Engineer: The target is a protein with a cytosolic fatty-acid binding domain, and the binder is a 69-residue minibinder.

Target: MATIQQLEGRWRLVDSKGFDDYMKELGVGLTMRKMGAMAKPDCIITLEGQKLNIKTESTLKTTQFSCTLGEKFEETTADGRKTQTVCSFVDGALVQHQEWDGKESTITRKLKDGKLVVECVMNNVTCTRVYEKVE

Starting design: GKEEYEREHERILQRLTILSEKEKDFVRELLKRSNEDEAREIVKIFREALYHAENGNIEEFFKFFNVIQ

Modelled complex:
Amino acid sequence: MATIQQLEGRWRLVDSKGFDDYMKELGVGLTMRKMGAMAKPDCIITLEGQKLNIKTESTLKTTQFSCTLGEKFEETTADGRKTQTVCSFVDGALVQHQEWDGKESTITRKLKDGKLVVECVMNNVTCTRVYEKVE
Amino acid sequence: GKEEYEREHERILQRLTILSEKEKDFVRELLKRSNEDEAREIVKIFREALYHAENGNIEEFFKFFNVIQ
Repeated sequence: MATIQQLEGRWRLVDSKGFDDYMKELGVGLTMRKMGAMAKPDCIITLEGQKLNIKTESTLKTTQFSCTLGEKFEETTADGRKTQTVCSFVDGALVQHQEWDGKESTITRKLKDGKLVVECVMNNVTCTRVYEKVE
Repeated sequence: GKEEYEREHERILQRLTILSEKEKDFVRELLKRSNEDEAREIVKIFREALYHAENGNIEEFFKFFNVIQ
């Protein structure tokens, strides 16, 4: 079972499945979905004690959030939602649970075969994005 | 046609000095991969973004680039 420290580093997107459908479920418009689908972001995960920072860098946009594991906070997502979010580490996976307007989505990050596998779920829609370590 | 939207878009990009050349190239590629209807929508979005940039509404400008990562 992976440790949370093994998730730290810079990760580069190498595969994506279901992302357009996930973005549609979130209510993201066509142009923004095309931009998102074309992007090849890096994800930078850092942890200092219980303080987590996740930074996403792409050609047009850099976003980030910082939080304390287990503590609810307000997140402004890359697509502009304001969510009540809790991040926790459970069974080898970093789990980010978002709630807004009576809706919810869960983003799970875990190591598999040395790669960072990110699963995004909303309702019955699942997206899997795979990143490889850069640094 | 789409060529007309591409020309208008290029004029907009030249005025969007806040964007780097790498950022502009990404948007040029996005437009290239788009059909005419999609190109029309892209130009509309960037025209509005340009309006905000030129009026100093930097926060509003960056909202047009909130994309899911």

How does the binder sit?

Analyst: All structures and outcomes here are computed predictions, not experimental measurements. The binder's second helix lays Phe26 and Leu30 across a largely hydrophobic patch, which includes Met35 and Met38 on a target helix and Thr59 and Leu60 on a target loop. From the binder's third helix, Glu38 forms a salt bridge with target Lys34, and Ile45 rests on target Thr31. Phe65, in the fourth helix, meets target Met35 and Leu60. The binder's tail, Asn66 to Gln69, extends to target residues including Phe19, Ser58 and Asp79.

Engineer: Call the best design so far the template, with each mutant made from it and compared with it. What does Asn66Met do in the binder's tail?

Analyst: Predicted binding is essentially unchanged. Asparagine hydrogen-bonds to target Lys61 and lies against Asp79. Methionine gives up the bond, keeps Asp79 and adds target Gly80, so the gain and loss may cancel. The starting design remains the template.

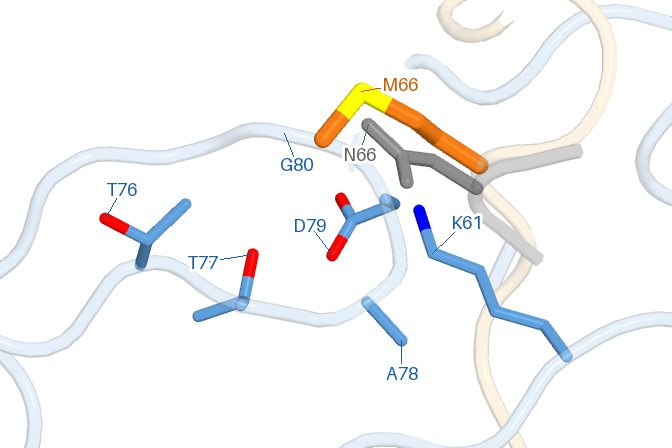
Asn66Met near target Lys61, Asp79 and Gly80, with the old side chain in gray, the new one in orange and target residues in blue. Throughout, dashed lines are the polar contacts of just the one model drawn; the text counts only contacts that most of the models share.

Engineer: What about Phe26Met, in the second helix?

Analyst: It is predicted to destabilize the complex greatly. Phenylalanine spans target Met38, Ala39, Thr59 and Leu60, whereas the mutant cannot be placed reliably. Methionine is also hydrophobic, so the ring's breadth and rigidity probably matter.

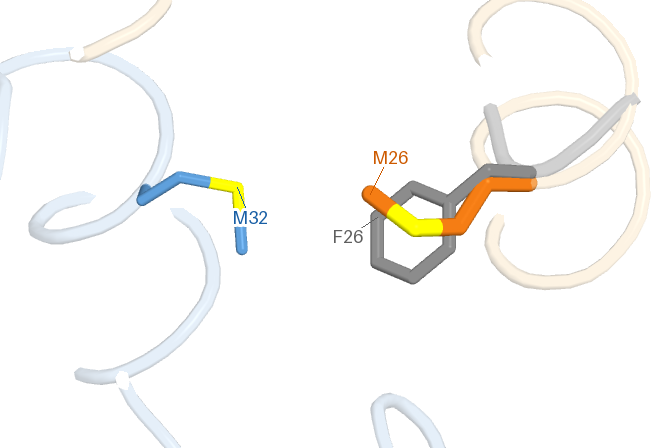
Phe26Met with target Met32, the old binder overlaid on the new pose.

Engineer: And Arg33Trp, further along that helix?

Analyst: This mutant is expected to be a weaker binder. Arginine lies against target Met38, and with tryptophan the binding arrangement becomes uncertain. A flexible, charged chain may suit this spot better than a bulky ring.

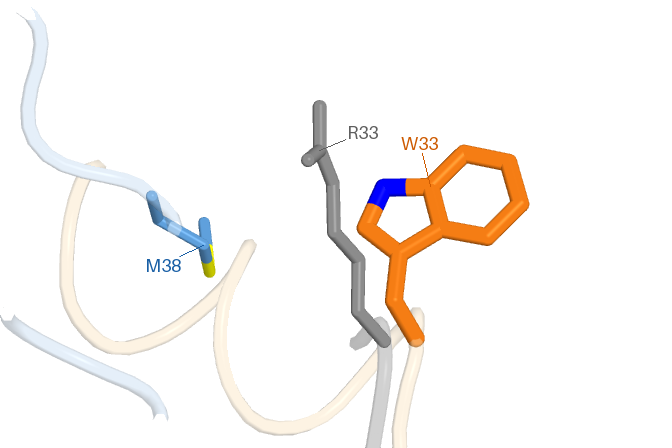
Arg33Trp beside target Met38.

Engineer: Suppose Val27Trp in the second helix comes with Val67Gln in the tail.

Analyst: Predicted binding is reduced. In the template, Val27 touches target Leu60, while Val67 contacts target Met35 and shares a backbone hydrogen bond with Ala78. The mutant has no dependable pose, and the effect of extra bulk at one position cannot be separated from that of polarity at the other.

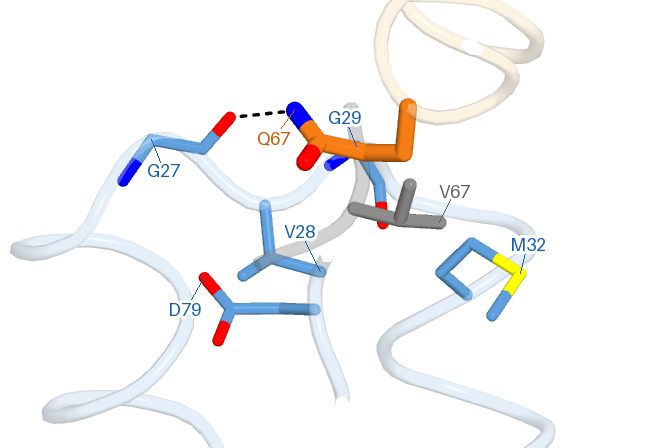
Val67Gln near target Val28, Met32 and Asp79, the old binder overlaid on the new pose.

Engineer: How does Phe26Val fare?

Analyst: Predicted binding falls sharply, and the binder's placement is unclear. Valine is probably too short to bridge target Met38 and Leu60 as the ring does. As with methionine, hydrophobicity alone seems insufficient.

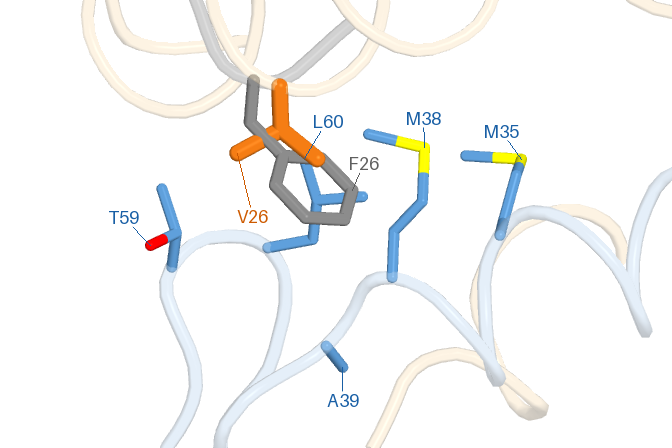
Phe26Val among target Met35, Met38, Ala39, Thr59 and Leu60.

Engineer: What happens with Phe64Tyr, in the fourth helix?

Analyst: It is predicted to stabilize the complex greatly, and this mutant becomes the template. Phenylalanine only grazes target Met32, while tyrosine settles against it. The added hydroxyl may shift how the ring sits, though one firmer contact hardly explains so large a gain.

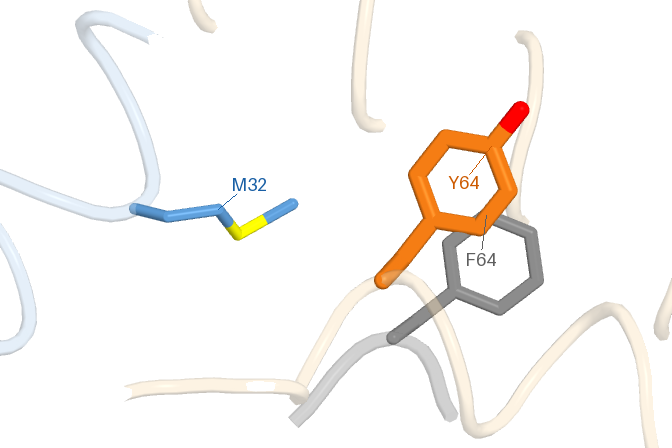
Phe64Tyr beside target Met32.

Engineer: Take Asn66Ile and Val67Phe together in the tail.

Analyst: The pair is expected to give a much weaker binder. Ile66 keeps target Asp79 and adds Ala78 and Gly80. Phe67 leaves target Met35 and Leu60 for a region including Phe19 and Met23. Binder Ile68 moves the opposite way, and the hydrogen bonds from binder Phe65 to target Lys61 and binder Gln69 to target Ser58 disappear. The rearranged tail may cost more than its new contacts repay, but neither substitution can be blamed alone.

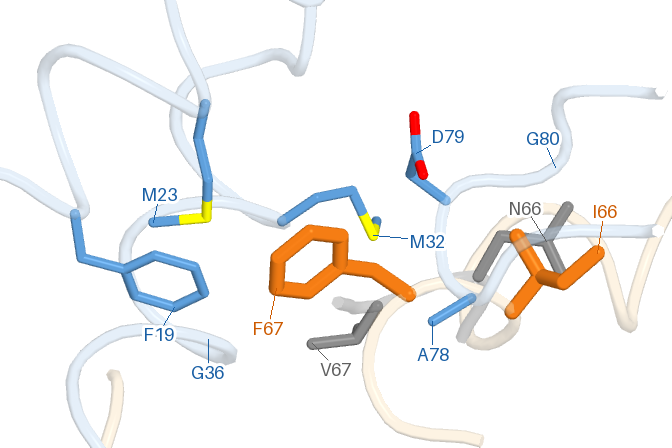
Asn66Ile and Val67Phe near target Phe19, Met23, Met32, Ala78 and Asp79.

Engineer: What does the charge reversal Glu38Lys do in the third helix?

Analyst: It greatly reduces predicted binding. Glutamate lies against target Leu30 and forms the salt bridge with Lys34. Lysine would put like charges together, a plausible reason why the mutant has no well-defined position on the target.

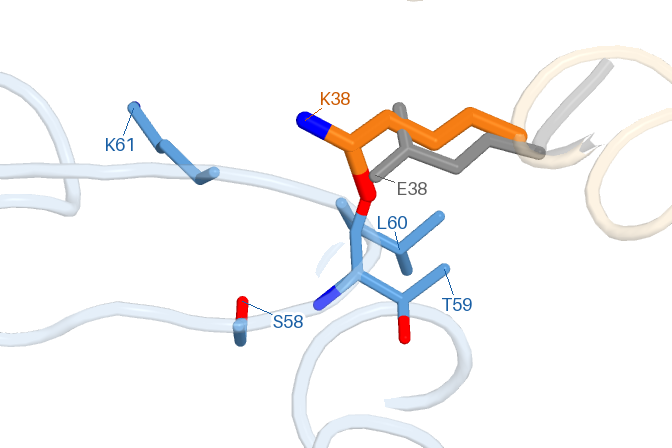
Glu38Lys with target Ser58, Thr59, Leu60 and Lys61, the old binder overlaid on the new pose.

Engineer: And Phe26Tyr?

Analyst: The complex is predicted to be far less stable. Tyrosine retains the ring's contacts with target Met35, Met38 and Leu60, and hydrogen-bonds to the backbone of Met35 and Ala39. Those bonds may not repay the cost of taking a hydroxyl out of water and fitting it into a snug site. Together, the three replacements suggest a need for a ring that is entirely nonpolar.

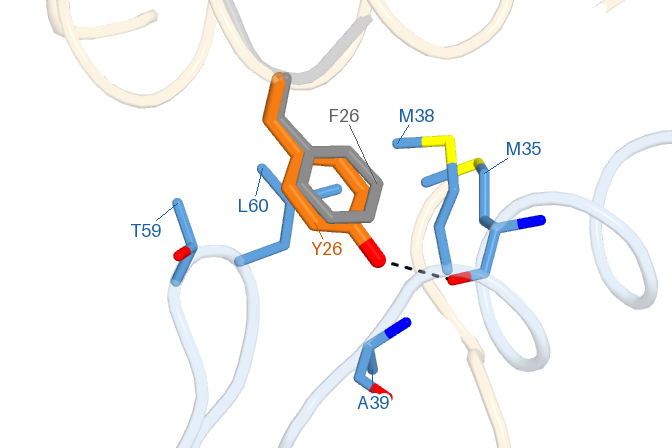
Phe26Tyr among target Met35, Met38, Ala39, Thr59 and Leu60.

Engineer: How about Leu30Lys, in the binder's second helix?

Analyst: A much weaker binder is expected. Leucine nestles among target Lys34, Met35 and Met38, and no reliable pose emerges without it. A positive charge probably suits neither the two methionines nor the neighboring target lysine.

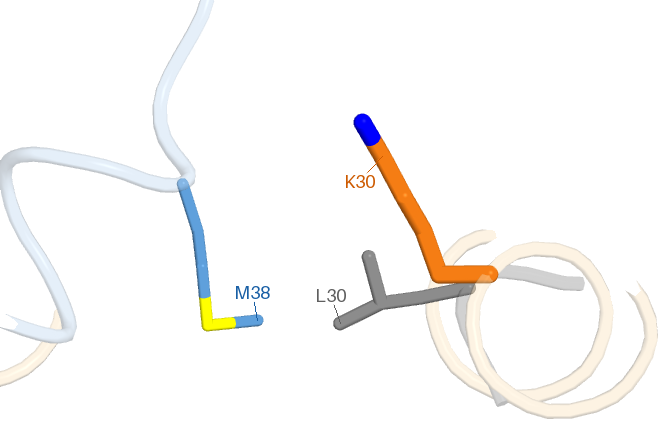
Binder Leu30Lys with target Met38, the old binder overlaid on the new pose.

Engineer: What follows from Gln69Leu, at the tip of the tail?

Analyst: Predicted binding drops steeply. Glutamine contacts target Ala39, Pro41 and Thr56, hydrogen-bonds to Ser58 and the Lys61 backbone, and uses its own backbone to bond to target Arg129. Leucine merely brushes Thr56, and binder Phe65 loses its backbone bond to target Lys61. The amide appears to anchor the tail in a way that a hydrocarbon of similar size cannot.

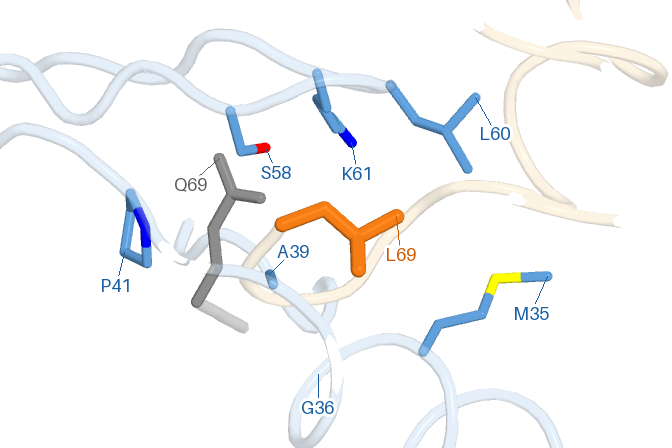
Gln69Leu near target Ala39, Pro41, Ser58 and Lys61.

Engineer: What about Ile45Tyr, in the third helix?

Analyst: Predicted binding is greatly improved, so Tyr45 joins Tyr64 in the template. Isoleucine reaches only target Thr31, while tyrosine also covers Met32 and Met35. Methionine's polarizable sulfur pairs well with aromatic rings, which may explain the gain. Binder Ile42, Phe46 and Asn66 also pick up target Lys34, Thr31 and Met32 respectively, although binder Val67 loses its backbone bond to target Ala78.

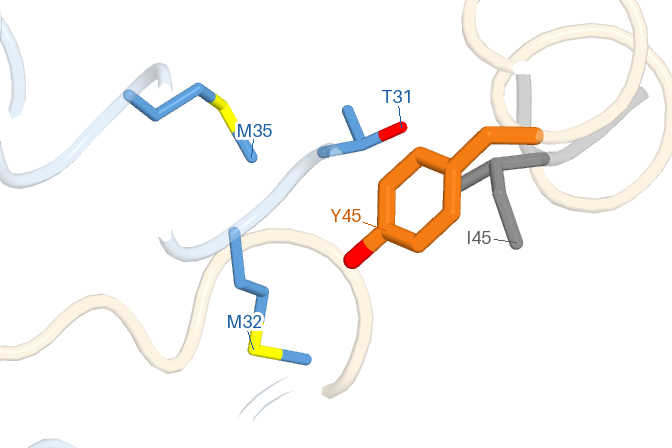
Ile45Tyr beside target Thr31, Met32 and Met35.

Engineer: How does Val67Phe do by itself?

Analyst: It leaves predicted binding about the same, and valine stays. Phenylalanine keeps target Met35 and Leu60 and adds Met32, Gly36 and a backbone bond to Lys61, while binder Phe46 loses target Met35. More contacts need not mean a better design. Because the template has changed, this does not show that Asn66Ile causes the double mutant's loss.

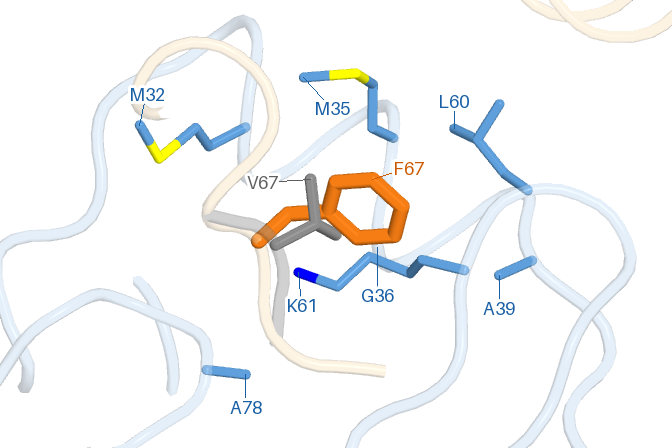
Val67Phe among target Met32, Met35, Gly36, Leu60 and Lys61.

Engineer: And Tyr45Arg?

Analyst: That is predicted to destabilize the complex severely. Arginine still reaches target Thr31 and Met32 but misses Met35, and the contacts that binder Ile42, Phe46 and Asn66 gain with tyrosine vanish. Binder Val67's backbone bond to target Ala78 returns without rescuing the mutant. Isoleucine and arginine both point to the value of a ring that reaches target Met35.

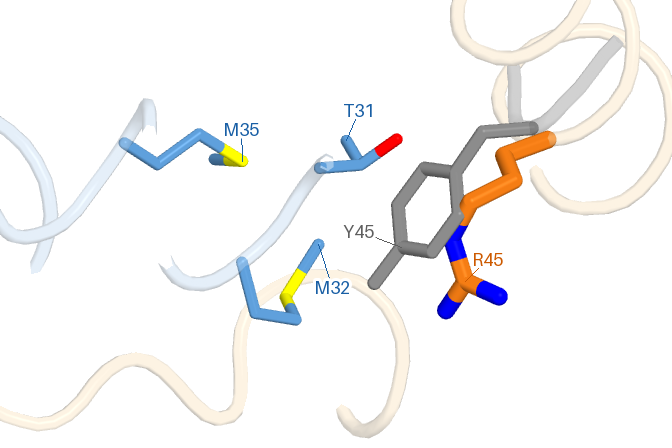
Tyr45Arg beside target Thr31, Met32 and Met35.

Engineer: What do Glu23Gln and Val27Leu do together in the second helix?

Analyst: The mutant is expected to be a stronger binder, and both substitutions enter the template. Glu23 only skims target Thr59 and Leu60, whereas Gln23 hydrogen-bonds to the Leu60 backbone. Val27 has no consistent target contact in the preceding template, and Leu27 lightly touches target Met35. An amide can donate a hydrogen bond where a carboxylate cannot, which may help, but the credit belongs to the pair.

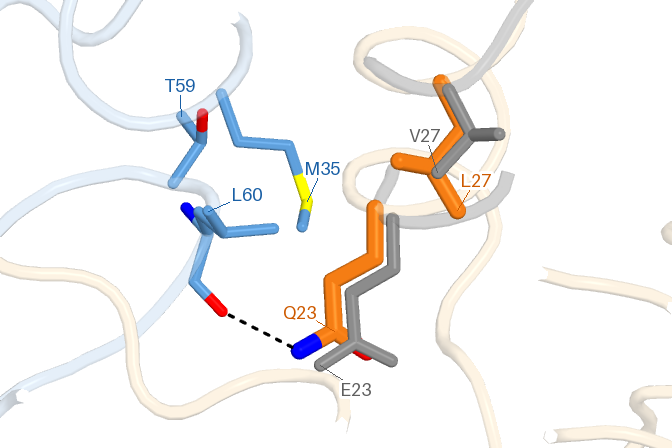
Glu23Gln and Val27Leu near target Met35, Thr59 and Leu60.

Engineer: What is the effect of Ile68Pro in the tail?

Analyst: Predicted binding holds about level, so isoleucine remains. Proline keeps target Phe19 and Asp79 and adds Met23, Val28 and Met32. Among other shifts, binder Tyr45 loses target Met32 and binder Val67 loses target Leu60, so the changes may offset one another.

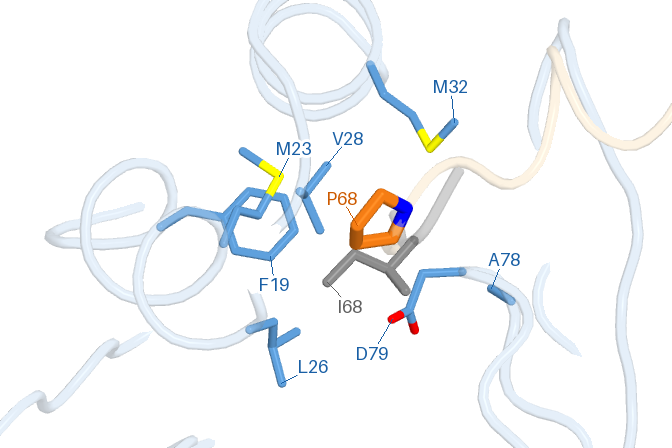
Ile68Pro among target Phe19, Met23, Val28, Met32 and Asp79.

Engineer: And Asn66Ser?

Analyst: There is no appreciable change in predicted binding, and the template keeps asparagine. Both side chains contact target Met32 and Asp79. Along with the methionine result, this suggests a position that tolerates different sizes.

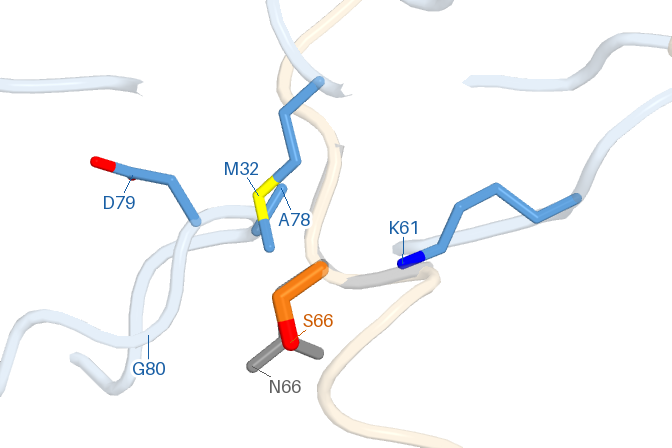
Asn66Ser near target Met32, Lys61 and Asp79.

Engineer: How does Glu41Arg fare in the third helix?

Analyst: It is expected to bind about as well as the template and is not carried forward. Either side chain rests against target Leu30. Charge seems to matter little here, perhaps because binder Glu41, unlike Glu38, makes no salt bridge to the target.

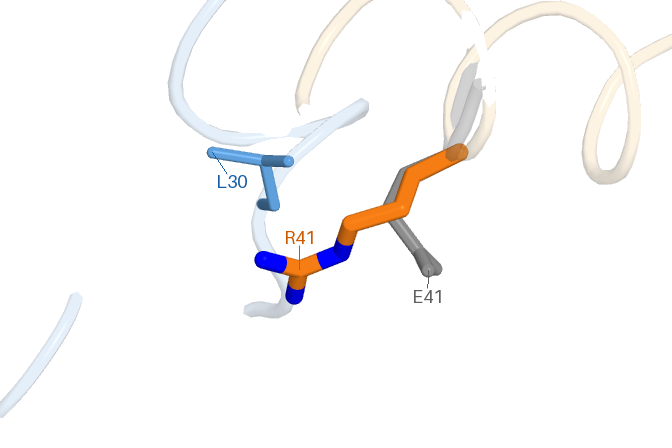
Glu41Arg beside target Leu30.

Engineer: What about Phe65Lys, in the fourth helix?

Analyst: Predicted binding is much reduced. Phenylalanine sits against target Leu60, with its backbone bonded to Lys61. Lysine makes only glancing contact with Lys61, while binder Asn66 loses target Met32 and Asp79 and binder Val67 loses target Leu60. The ring probably both covers the target's leucine and positions the tail.

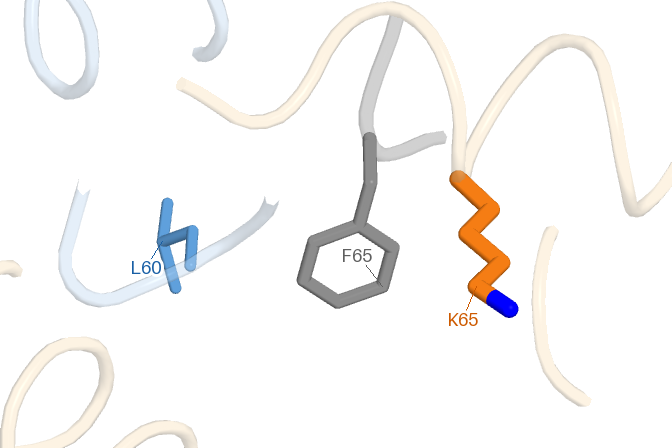
Phe65Lys beside target Leu60.

Engineer: Which design ranks best overall?

Analyst: The template carrying Glu23Gln, Val27Leu, Ile45Tyr and Phe64Tyr. It is expected to be a far stronger binder than the starting design, and its interface is modelled with confidence.

Final design: GKEEYEREHERILQRLTILSEKQKDFLRELLKRSNEDEAREIVKYFREALYHAENGNIEEFFKYFNVIQ

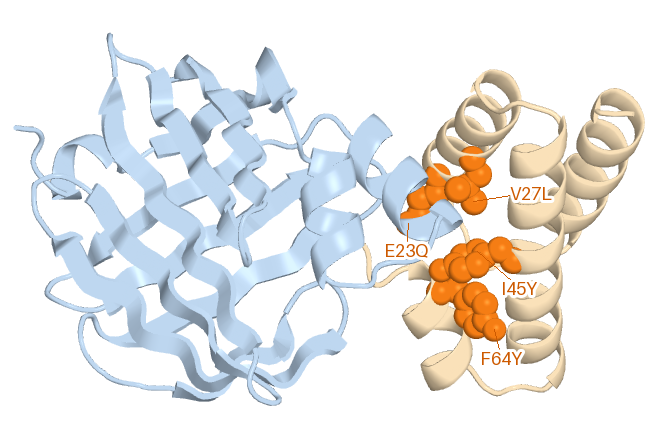
The whole final complex, with the target in pale blue, the binder in pale orange and side chains that differ from the start as orange spheres.

Engineer: So what does this target want from a binder?

Analyst: The predictions favor hydrophobic cover over target Met32, Met35, Met38 and Leu60. On the binder, that means phenylalanine at 26 and 65, leucine at 30 and tyrosine at 45. Tyrosine is also preferred at 64, though it is not among the final design's main contacts.

The favored polar anchors are binder Glu38, paired with target Lys34, and binder Gln69, bonded to target Ser58 and the Lys61 backbone. Binder Gln23 and Leu27 help as a pair, and arginine does better than tryptophan at 33. Binder positions 41, 66, 67 and 68 accept the single substitutions tried, without gain.

The predictions argue against positive charge at binder positions 30, 38, 45 and 65, against a smaller side chain or an added hydroxyl at 26, and against extra hydrophobicity in the tail that costs Gln69 its hydrogen bonding.